Scientist: The target is the CSON005129 protein from Culicoides sonorensis: MSLKSDSMWPRITSEFKKSDPNHRSLTAIFQFNVKRNGQLRKIITIDCKNLTIKDGAVEDPDAILFIEDDALINCAKREATILQSIKDKKASVTGDLDLFQKLSDKFPKKH

The starting nanobody, numbered sequentially along its chain, is: EVQLVESGGGVVQPGGSLRLSCVASRIDFSRTIFAWYRQTPGNQRDWLATIGYRGRAKYADSVKGRFTVSRDNAKNTVYLQMNSLRPEDTALYYCRDDIDAYWGQGTLVTVSS

Predicted structure:
Amino acid sequence: MSLKSDSMWPRITSEFKKSDPNHRSLTAIFQFNVKRNGQLRKIITIDCKNLTIKDGAVEDPDAILFIEDDALINCAKREATILQSIKDKKASVTGDLDLFQKLSDKFPKKH
Amino acid sequence: EVQLVESGGGVVQPGGSLRLSCVASRIDFSRTIFAWYRQTPGNQRDWLATIGYRGRAKYADSVKGRFTVSRDNAKNTVYLQMNSLRPEDTALYYCRDDIDAYWGQGTLVTVSS
């Protein structure tokens, strides 16, 4: 079955193509381990330094978000926060949690 | 299934040192990133350190300069060397792999006079 969050990644790719590489404030590498019903379904890595998105894990991510699929899409829609998702036991973070807040701030609040 | 077993906790005086161990099994250890966390009662688990499979380490600001994470791929073991311990370091300490959200039982560290 497809994941609700599957639509997120092409949109992020599109936003990267619009980005000015000389005016970036966030250069971290973010790994997303997307789960459904507690089981790992997908790993996506967003490299904000090189403006790339790839399937799978990387050797040296700056932060890893373990998150349920429905919680991830709710965070992308601004209907929940990562911190609330952690409190609800739907997410956890390896690395500096503030990095994910900074990543969220880089994307528009539109649909 | 992956098993992560923490050990080496105990009671130590402020300013003292401890070395924690995490033995991992049923995992491709040499290609896995590991992290250490700690938890106090009623609170979420806080990330402390990450060790990449080529040995690169990252640390939370609260422990940088005092804690050192390392790994021994031949023994399937991750270590956390904790120096200059403070009472606020008292917690249950856990290790974790970078793929599953599986948690071990943890090892208790108590820093008190």

All structures and binding changes here are computed predictions, with nothing measured.

The first candidate is Y53I+R54G+D100Y. In the binder's CDR2, Y53 and R54 lie against target E59, with R54 forming a salt bridge. D100 in CDR3 has no lasting contact. What happens?

Colleague: Predicted affinity is about the same, so the starting design stays. I53 still meets E59, G54 gives up the salt bridge, and Y100 reaches target L40. The gain and loss may cancel.

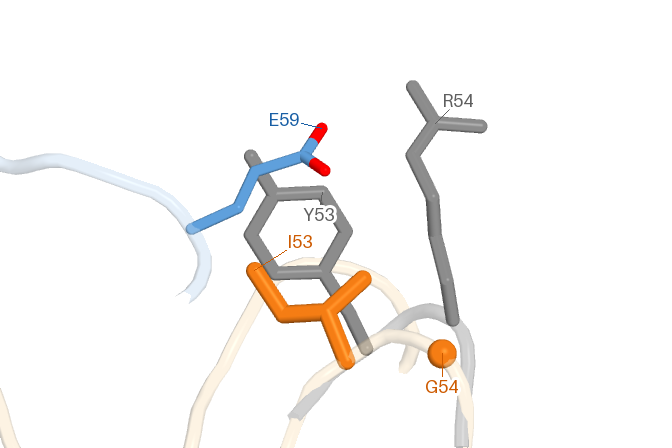
Y53I and R54G beside target E59, with old side chains gray, new ones orange and target residues blue. Only one of the repeated predictions is pictured each time, with dashes for its possible hydrogen bonds; the text follows the consensus of the predictions, so the two can differ.

Scientist: What about R96M+I99K in CDR3? R96 rests on target F66 and hydrogen-bonds to S92, while I99's backbone bonds to target N33.

Colleague: Predicted binding is essentially unchanged, and neither is kept. M96 loses the S92 bond but still covers F66, and K99 retains the backbone bond. Methionine's long, flexible chain may substitute for arginine's hydrocarbon stem.

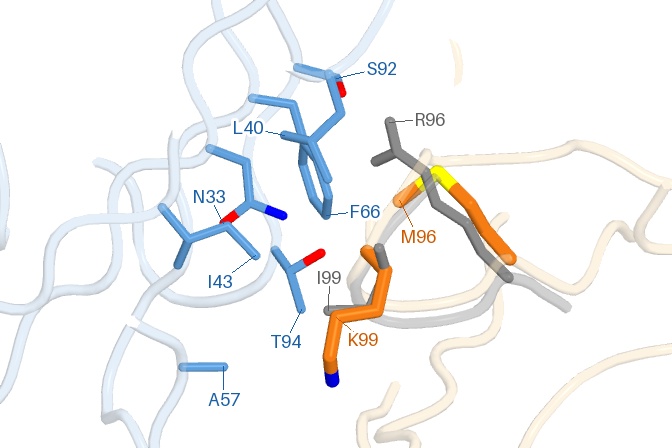
R96M and I99K with target N33, F66 and S92.

Scientist: And Y53I+R54G+D98A? That combines the two substitutions facing target E59 with one at D98, whose backbone bonds to target N33.

Colleague: The calculation disfavors it and finds no reliable binding arrangement. Perhaps the lost salt bridge goes uncompensated without Y100, though D98A could also contribute.

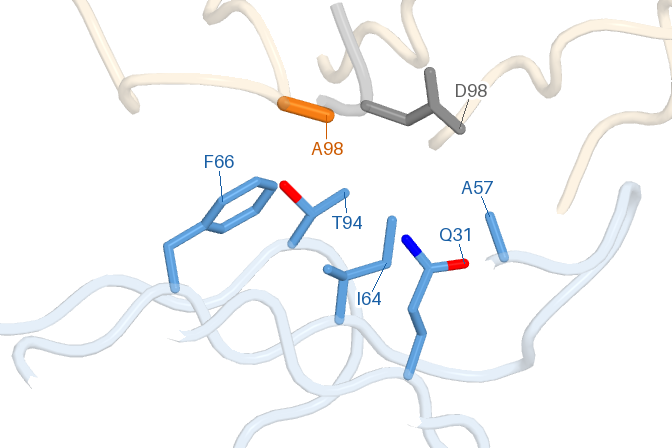
D98A with target Q31, I64 and F66.

Scientist: Next is Y53I+D98Q+I99Y. Y53 touches target E59, and both CDR3 residues hold target N33 through their backbones.

Colleague: Predicted affinity increases, making this the best design so far. I53 stays against E59. Q98 keeps the N33 bond and adds hydrogen bonds to target Q31 and the V58 backbone, while Y99 lies against target I43 and A57. Glutamine's reach and tyrosine's broad ring probably help, but their contributions can't be separated.

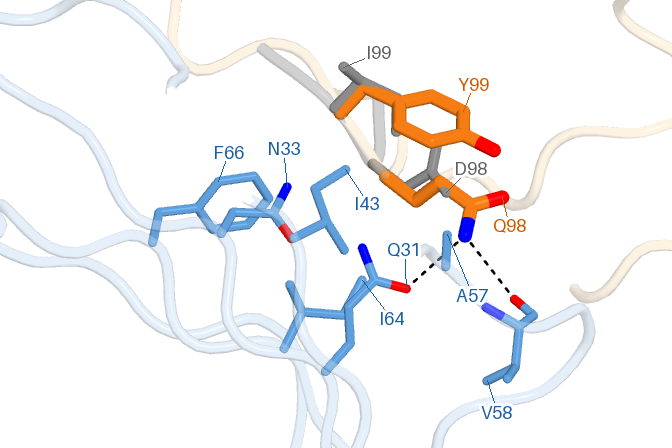
D98Q and I99Y with target Q31, N33, I43, A57 and V58.

Scientist: From that design, what does I53L+D97G+Q98N do? I53 contacts target E59, D97 only grazes target F66, and Q98 bonds to target Q31, N33 and V58.

Colleague: Predicted binding is weaker. Contacts at 53 and 97 hardly change, but N98 keeps only its backbone bonds to Q31 and N33. Asparagine, one carbon shorter, may not reach far enough, and glycine could also loosen the loop.

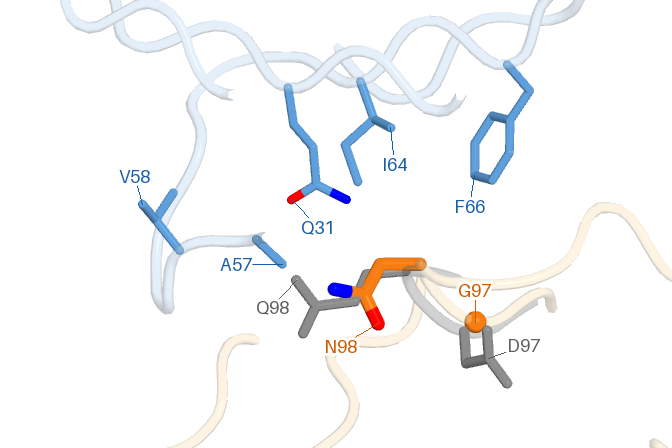
D97G and Q98N with target Q31, V58 and F66.

Scientist: How about R96L+Q98H? That replaces the arginine on target F66 and S92, and the glutamine bonded to target Q31, N33 and V58.

Colleague: Predicted affinity decreases sharply, with no dependable model of the complex. Leucine cannot make arginine's side-chain hydrogen bond, and histidine is more rigid than glutamine. Either might disrupt the fit.

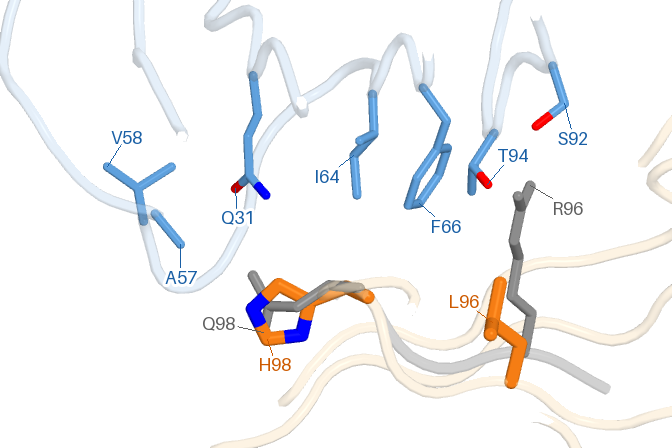
R96L and Q98H with target Q31, V58, F66 and S92.

Scientist: What about D100Y alone? The aspartate just brushes target F66.

Colleague: The calculation favors it, and it becomes the best design so far. Y100 settles against target L40, so an aromatic ring probably suits this nonpolar spot better than a short acid. Binder Q98 also gains contact with target F66 and T94, hydrogen-bonding to the latter, although framework Y37 loses its hold on target V93.

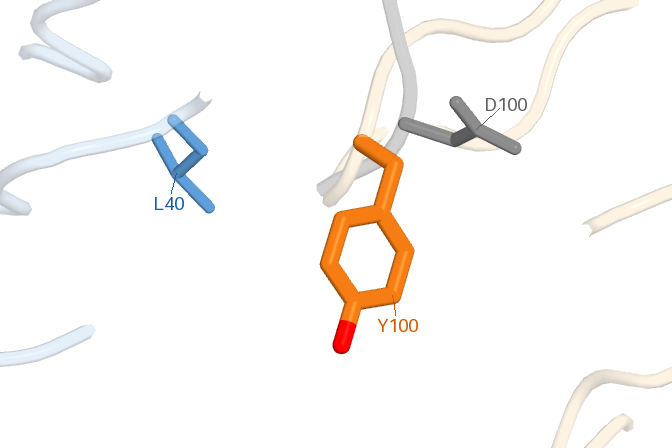
D100Y beside target L40.

Scientist: Then Y100I, which puts another hydrophobic side chain in place of the ring on target L40?

Colleague: Predicted affinity decreases, so tyrosine stays. I100 misses L40 and merely skims target F66, while binder Q98 shifts from target F66 and T94 back to Q31. Hydrophobicity alone seems insufficient, and the position probably needs tyrosine's reach.

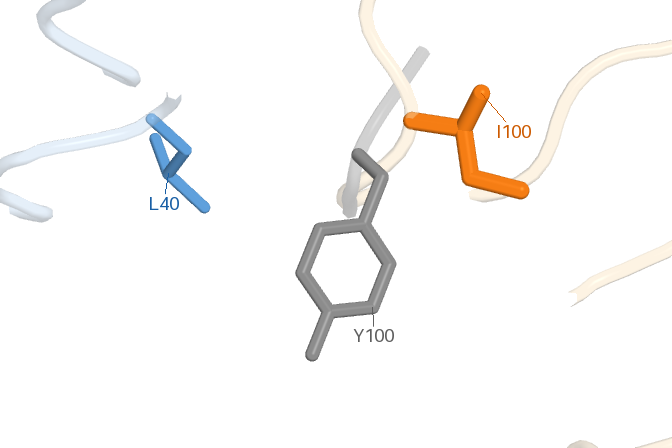
Y100I beside target L40.

Scientist: Consider T50V+R56L+Y99H. In CDR2, T50 is at the edge of target T94 and R56 forms a salt bridge with target D60. Y99 now covers target L40 and I43, with a backbone bond to N33.

Colleague: Predicted binding is much weaker. V50 meets T94, but L56 touches D60 without pairing with its charge, and H99 keeps N33 and L40 while losing I43. The missing salt bridge and smaller, more polar ring are both plausible causes.

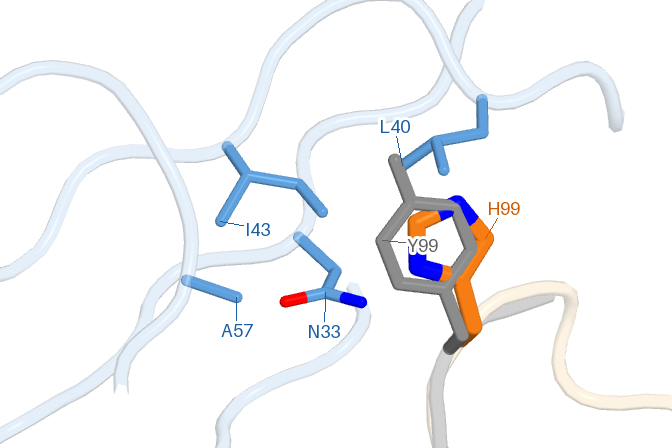
Y99H with target N33, L40, I43 and A57.

Scientist: What of R96I+Y99H+Y100V? R96 holds target F66 and S92, Y99 covers target L40 and I43, and Y100 also lies on L40.

Colleague: It is strongly disfavored by the calculation, which cannot place the binder with confidence. All three side chains shrink, so CDR3 may no longer span the target's nonpolar patch.

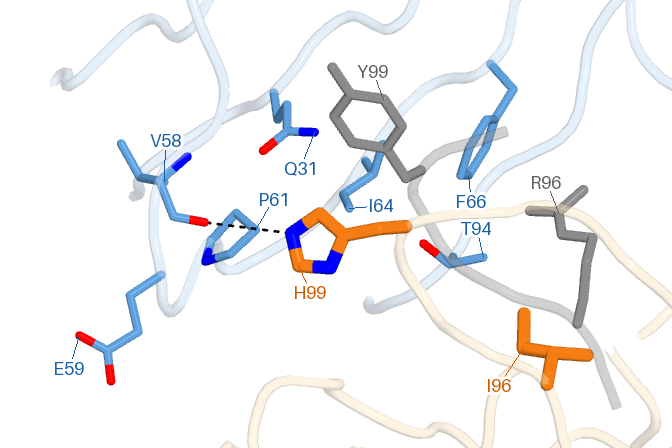
R96I and Y99H with target Q31, I64, F66 and T94.

Scientist: And R54G+Y99T? These replace the arginine paired with target E59 and the ring over target L40 and I43.

Colleague: Predicted affinity falls. G54 makes no persistent contact, and T99 retains only the backbone bond to target N33. Charge pairing and nonpolar packing disappear together, so either loss could be responsible.

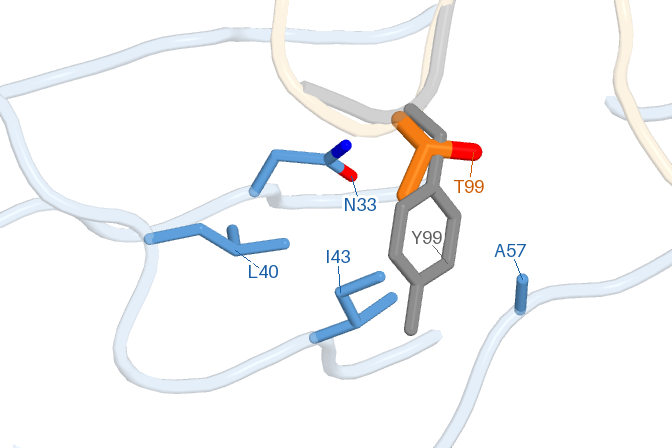
Y99T with target N33, L40, I43 and A57.

Scientist: Next is I53R+K58L+R96T. I53 now only grazes target E59. Binder K58 forms salt bridges with target D60 and D62 and bonds to the P61 backbone, while R96 holds target F66 and S92.

Colleague: Predicted binding weakens greatly, and no trustworthy arrangement emerges. Leucine cannot complement that acidic target loop as lysine does, and threonine is far shorter than arginine. Either might outweigh any benefit of a new positive charge near E59.

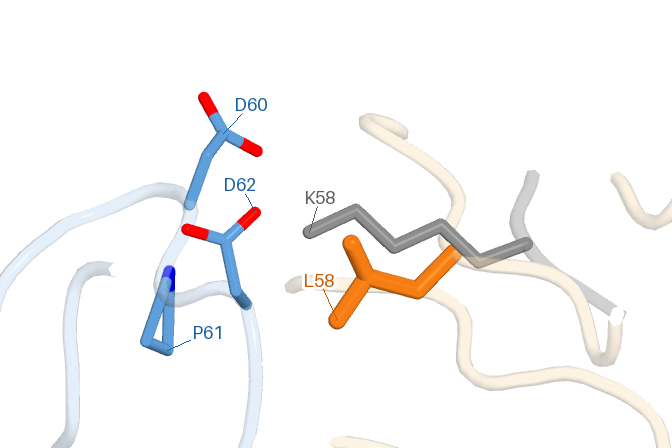
K58L with target D60, P61 and D62.

Scientist: What does R96L do by itself, replacing the side chain on target F66 and S92?

Colleague: It causes a large decrease in predicted affinity and leaves the binder's placement uncertain. Losing the S92 bond seems an incomplete explanation, since methionine was tolerated alongside I99K in the starting design. A long, unbranched side chain may be what fits here.

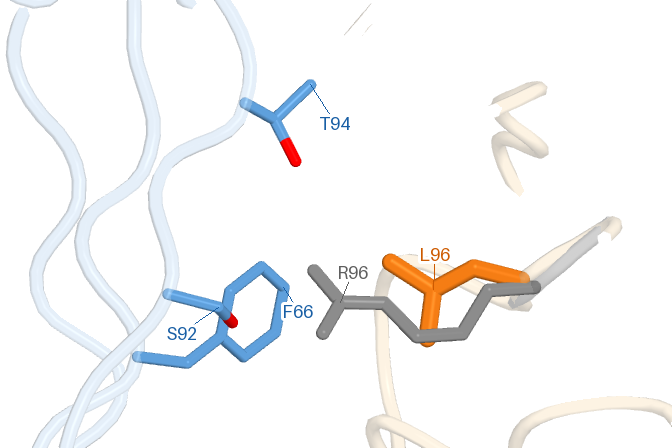
R96L laid onto the earlier design's pose, with target F66, S92 and T94.

Scientist: How does R54G+Q98A fare? R54 pairs with target E59, and Q98 sits against target F66 and T94, hydrogen-bonding to T94.

Colleague: The calculation disfavors it heavily. G54 loses the salt bridge, and A98 makes only glancing contact with target Q31, N33, I64 and F66. The drop is larger than with R54G+Y99T, which suggests that glutamine's packing and hydrogen bonding matter, though Q98A isn't isolated.

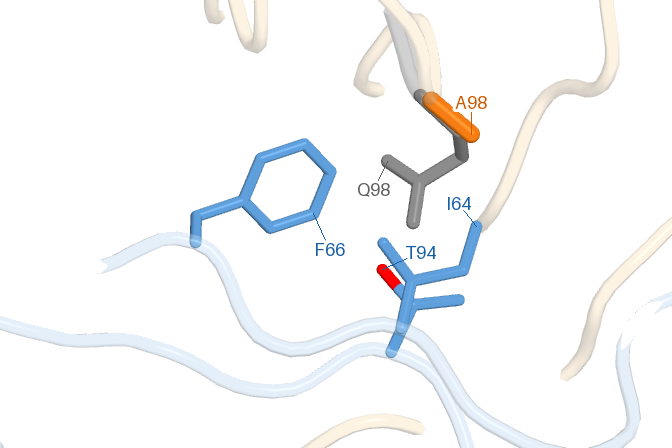
Q98A with target I64, F66 and T94.

Scientist: What about A35R+I53D+R56Y? Binder A35 in CDR1 lightly touches target T94, I53 skims target E59, and R56 pairs with target D60.

Colleague: Predicted binding is far weaker, without a credible docked structure. Arginine may crowd the space by T94, aspartate could repel E59, and tyrosine cannot form the D60 salt bridge. Their effects can't be told apart.

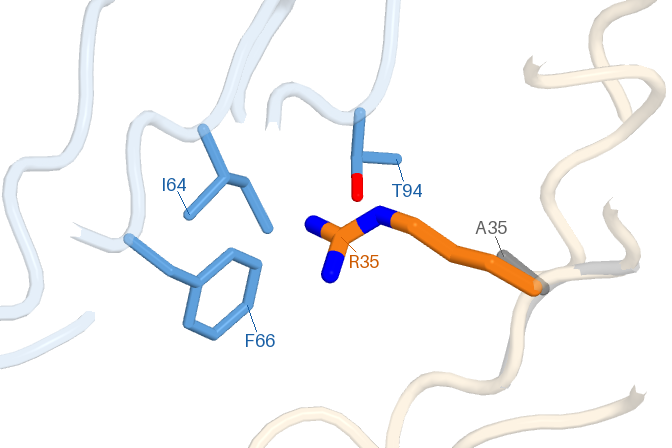
A35R laid onto the earlier design's pose, with target I64, F66 and T94.

Scientist: And G52P+A101G? G52 in CDR2 has no regular target contact, while A101 in CDR3 rests on target F66.

Colleague: Predicted binding is stronger, so this is now the best design so far. P52 lies against target D60, binder I53 gains a backbone-to-backbone hydrogen bond with target E59, and binder I33 reaches E59 too. Proline may stiffen CDR2 in a suitable shape, although A101G could share the credit. There are apparent costs: G101 hardly touches F66, the binder's R56–D60 and K58–D62 salt bridges to the target disappear, and binder R96 sits near the like-charged target K35.

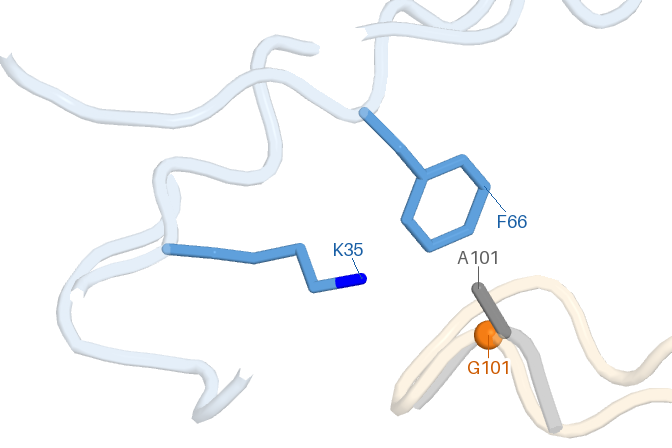
A101G with target K35 and F66.

Scientist: What does R96T do in that design? The arginine is close to target K35, besides contacting F66 and S92.

Colleague: Predicted affinity drops steeply, and the complex can't be modelled reliably. Any relief of repulsion is apparently outweighed. Short, branched threonine probably cannot cover F66 as arginine or methionine does.

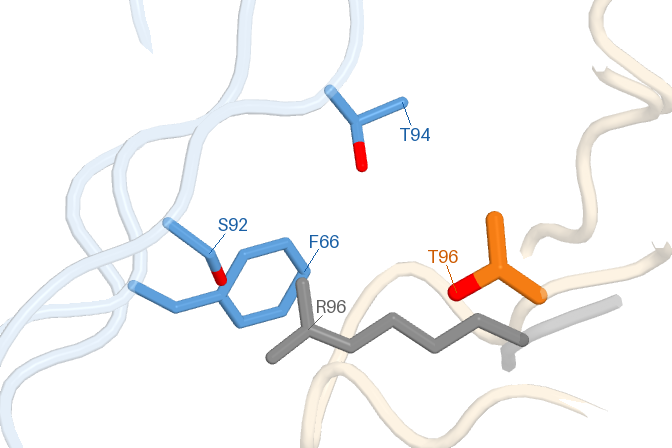
R96T with target F66, S92 and T94.

Scientist: And I33R+R96T+Y99L? Binder I33 rests on target E59 and P61, and R96 on target F66 and S92. Y99 covers target L40, I43 and A57 while its backbone bonds to N33.

Colleague: This is strongly disfavored by the calculation, again with no convincing placement. R96T alone already has that effect, so little can be learned about the other two substitutions.

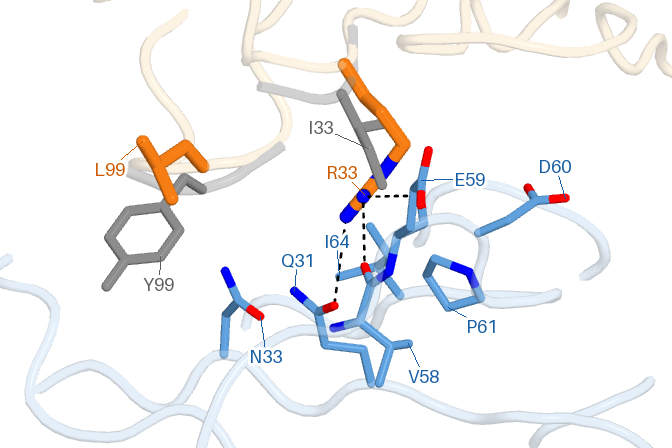
I33R and Y99L with target N33, E59 and P61.

Scientist: Which design is best overall, and what does this target want from a binder?

Colleague: The best carries G52P+Y53I+D98Q+I99Y+D100Y+A101G, and its predicted binding is much stronger than the starting design's: EVQLVESGGGVVQPGGSLRLSCVASRIDFSRTIFAWYRQTPGNQRDWLATIPIRGRAKYADSVKGRFTVSRDNAKNTVYLQMNSLRPEDTALYYCRDQYYGYWGQGTLVTVSS

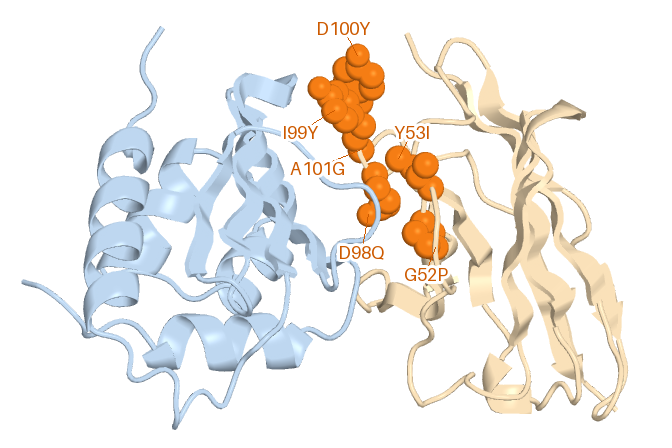
The final complex, with the target pale blue, the binder pale orange and side chains that differ from the start as orange spheres.

Colleague: The predictions favor a CDR3 that covers the target's nonpolar surface with long or aromatic side chains. Binder R96 lies on target F66 and bonds to S92. Q98 fits against target I64, F66 and T94, bonding to T94. Y99 covers target L40, I43 and A57, Y100 adds to the packing on L40, and the backbones of 98 and 99 hold target N33. Single substitutions support arginine at 96 and tyrosine at 100 most directly.

Along the target's acidic loop, the predictions favor close backbone fit with positive charge: binder P52 against D60, I53 bonded to E59, and R54 and K58 paired with E59 and D60 respectively. Binder I33 rests on target E59 and P61, while framework Y37 and W47 meet target T94 and Q44 meets target I86.

The calculation argues against shorter, branched residues at binder position 96 and isoleucine or aspartate at 100. With less certainty, because those substitutions came in combinations, it also argues against shrinking Q98 or Y99 and removing the positive charges facing the acidic loop.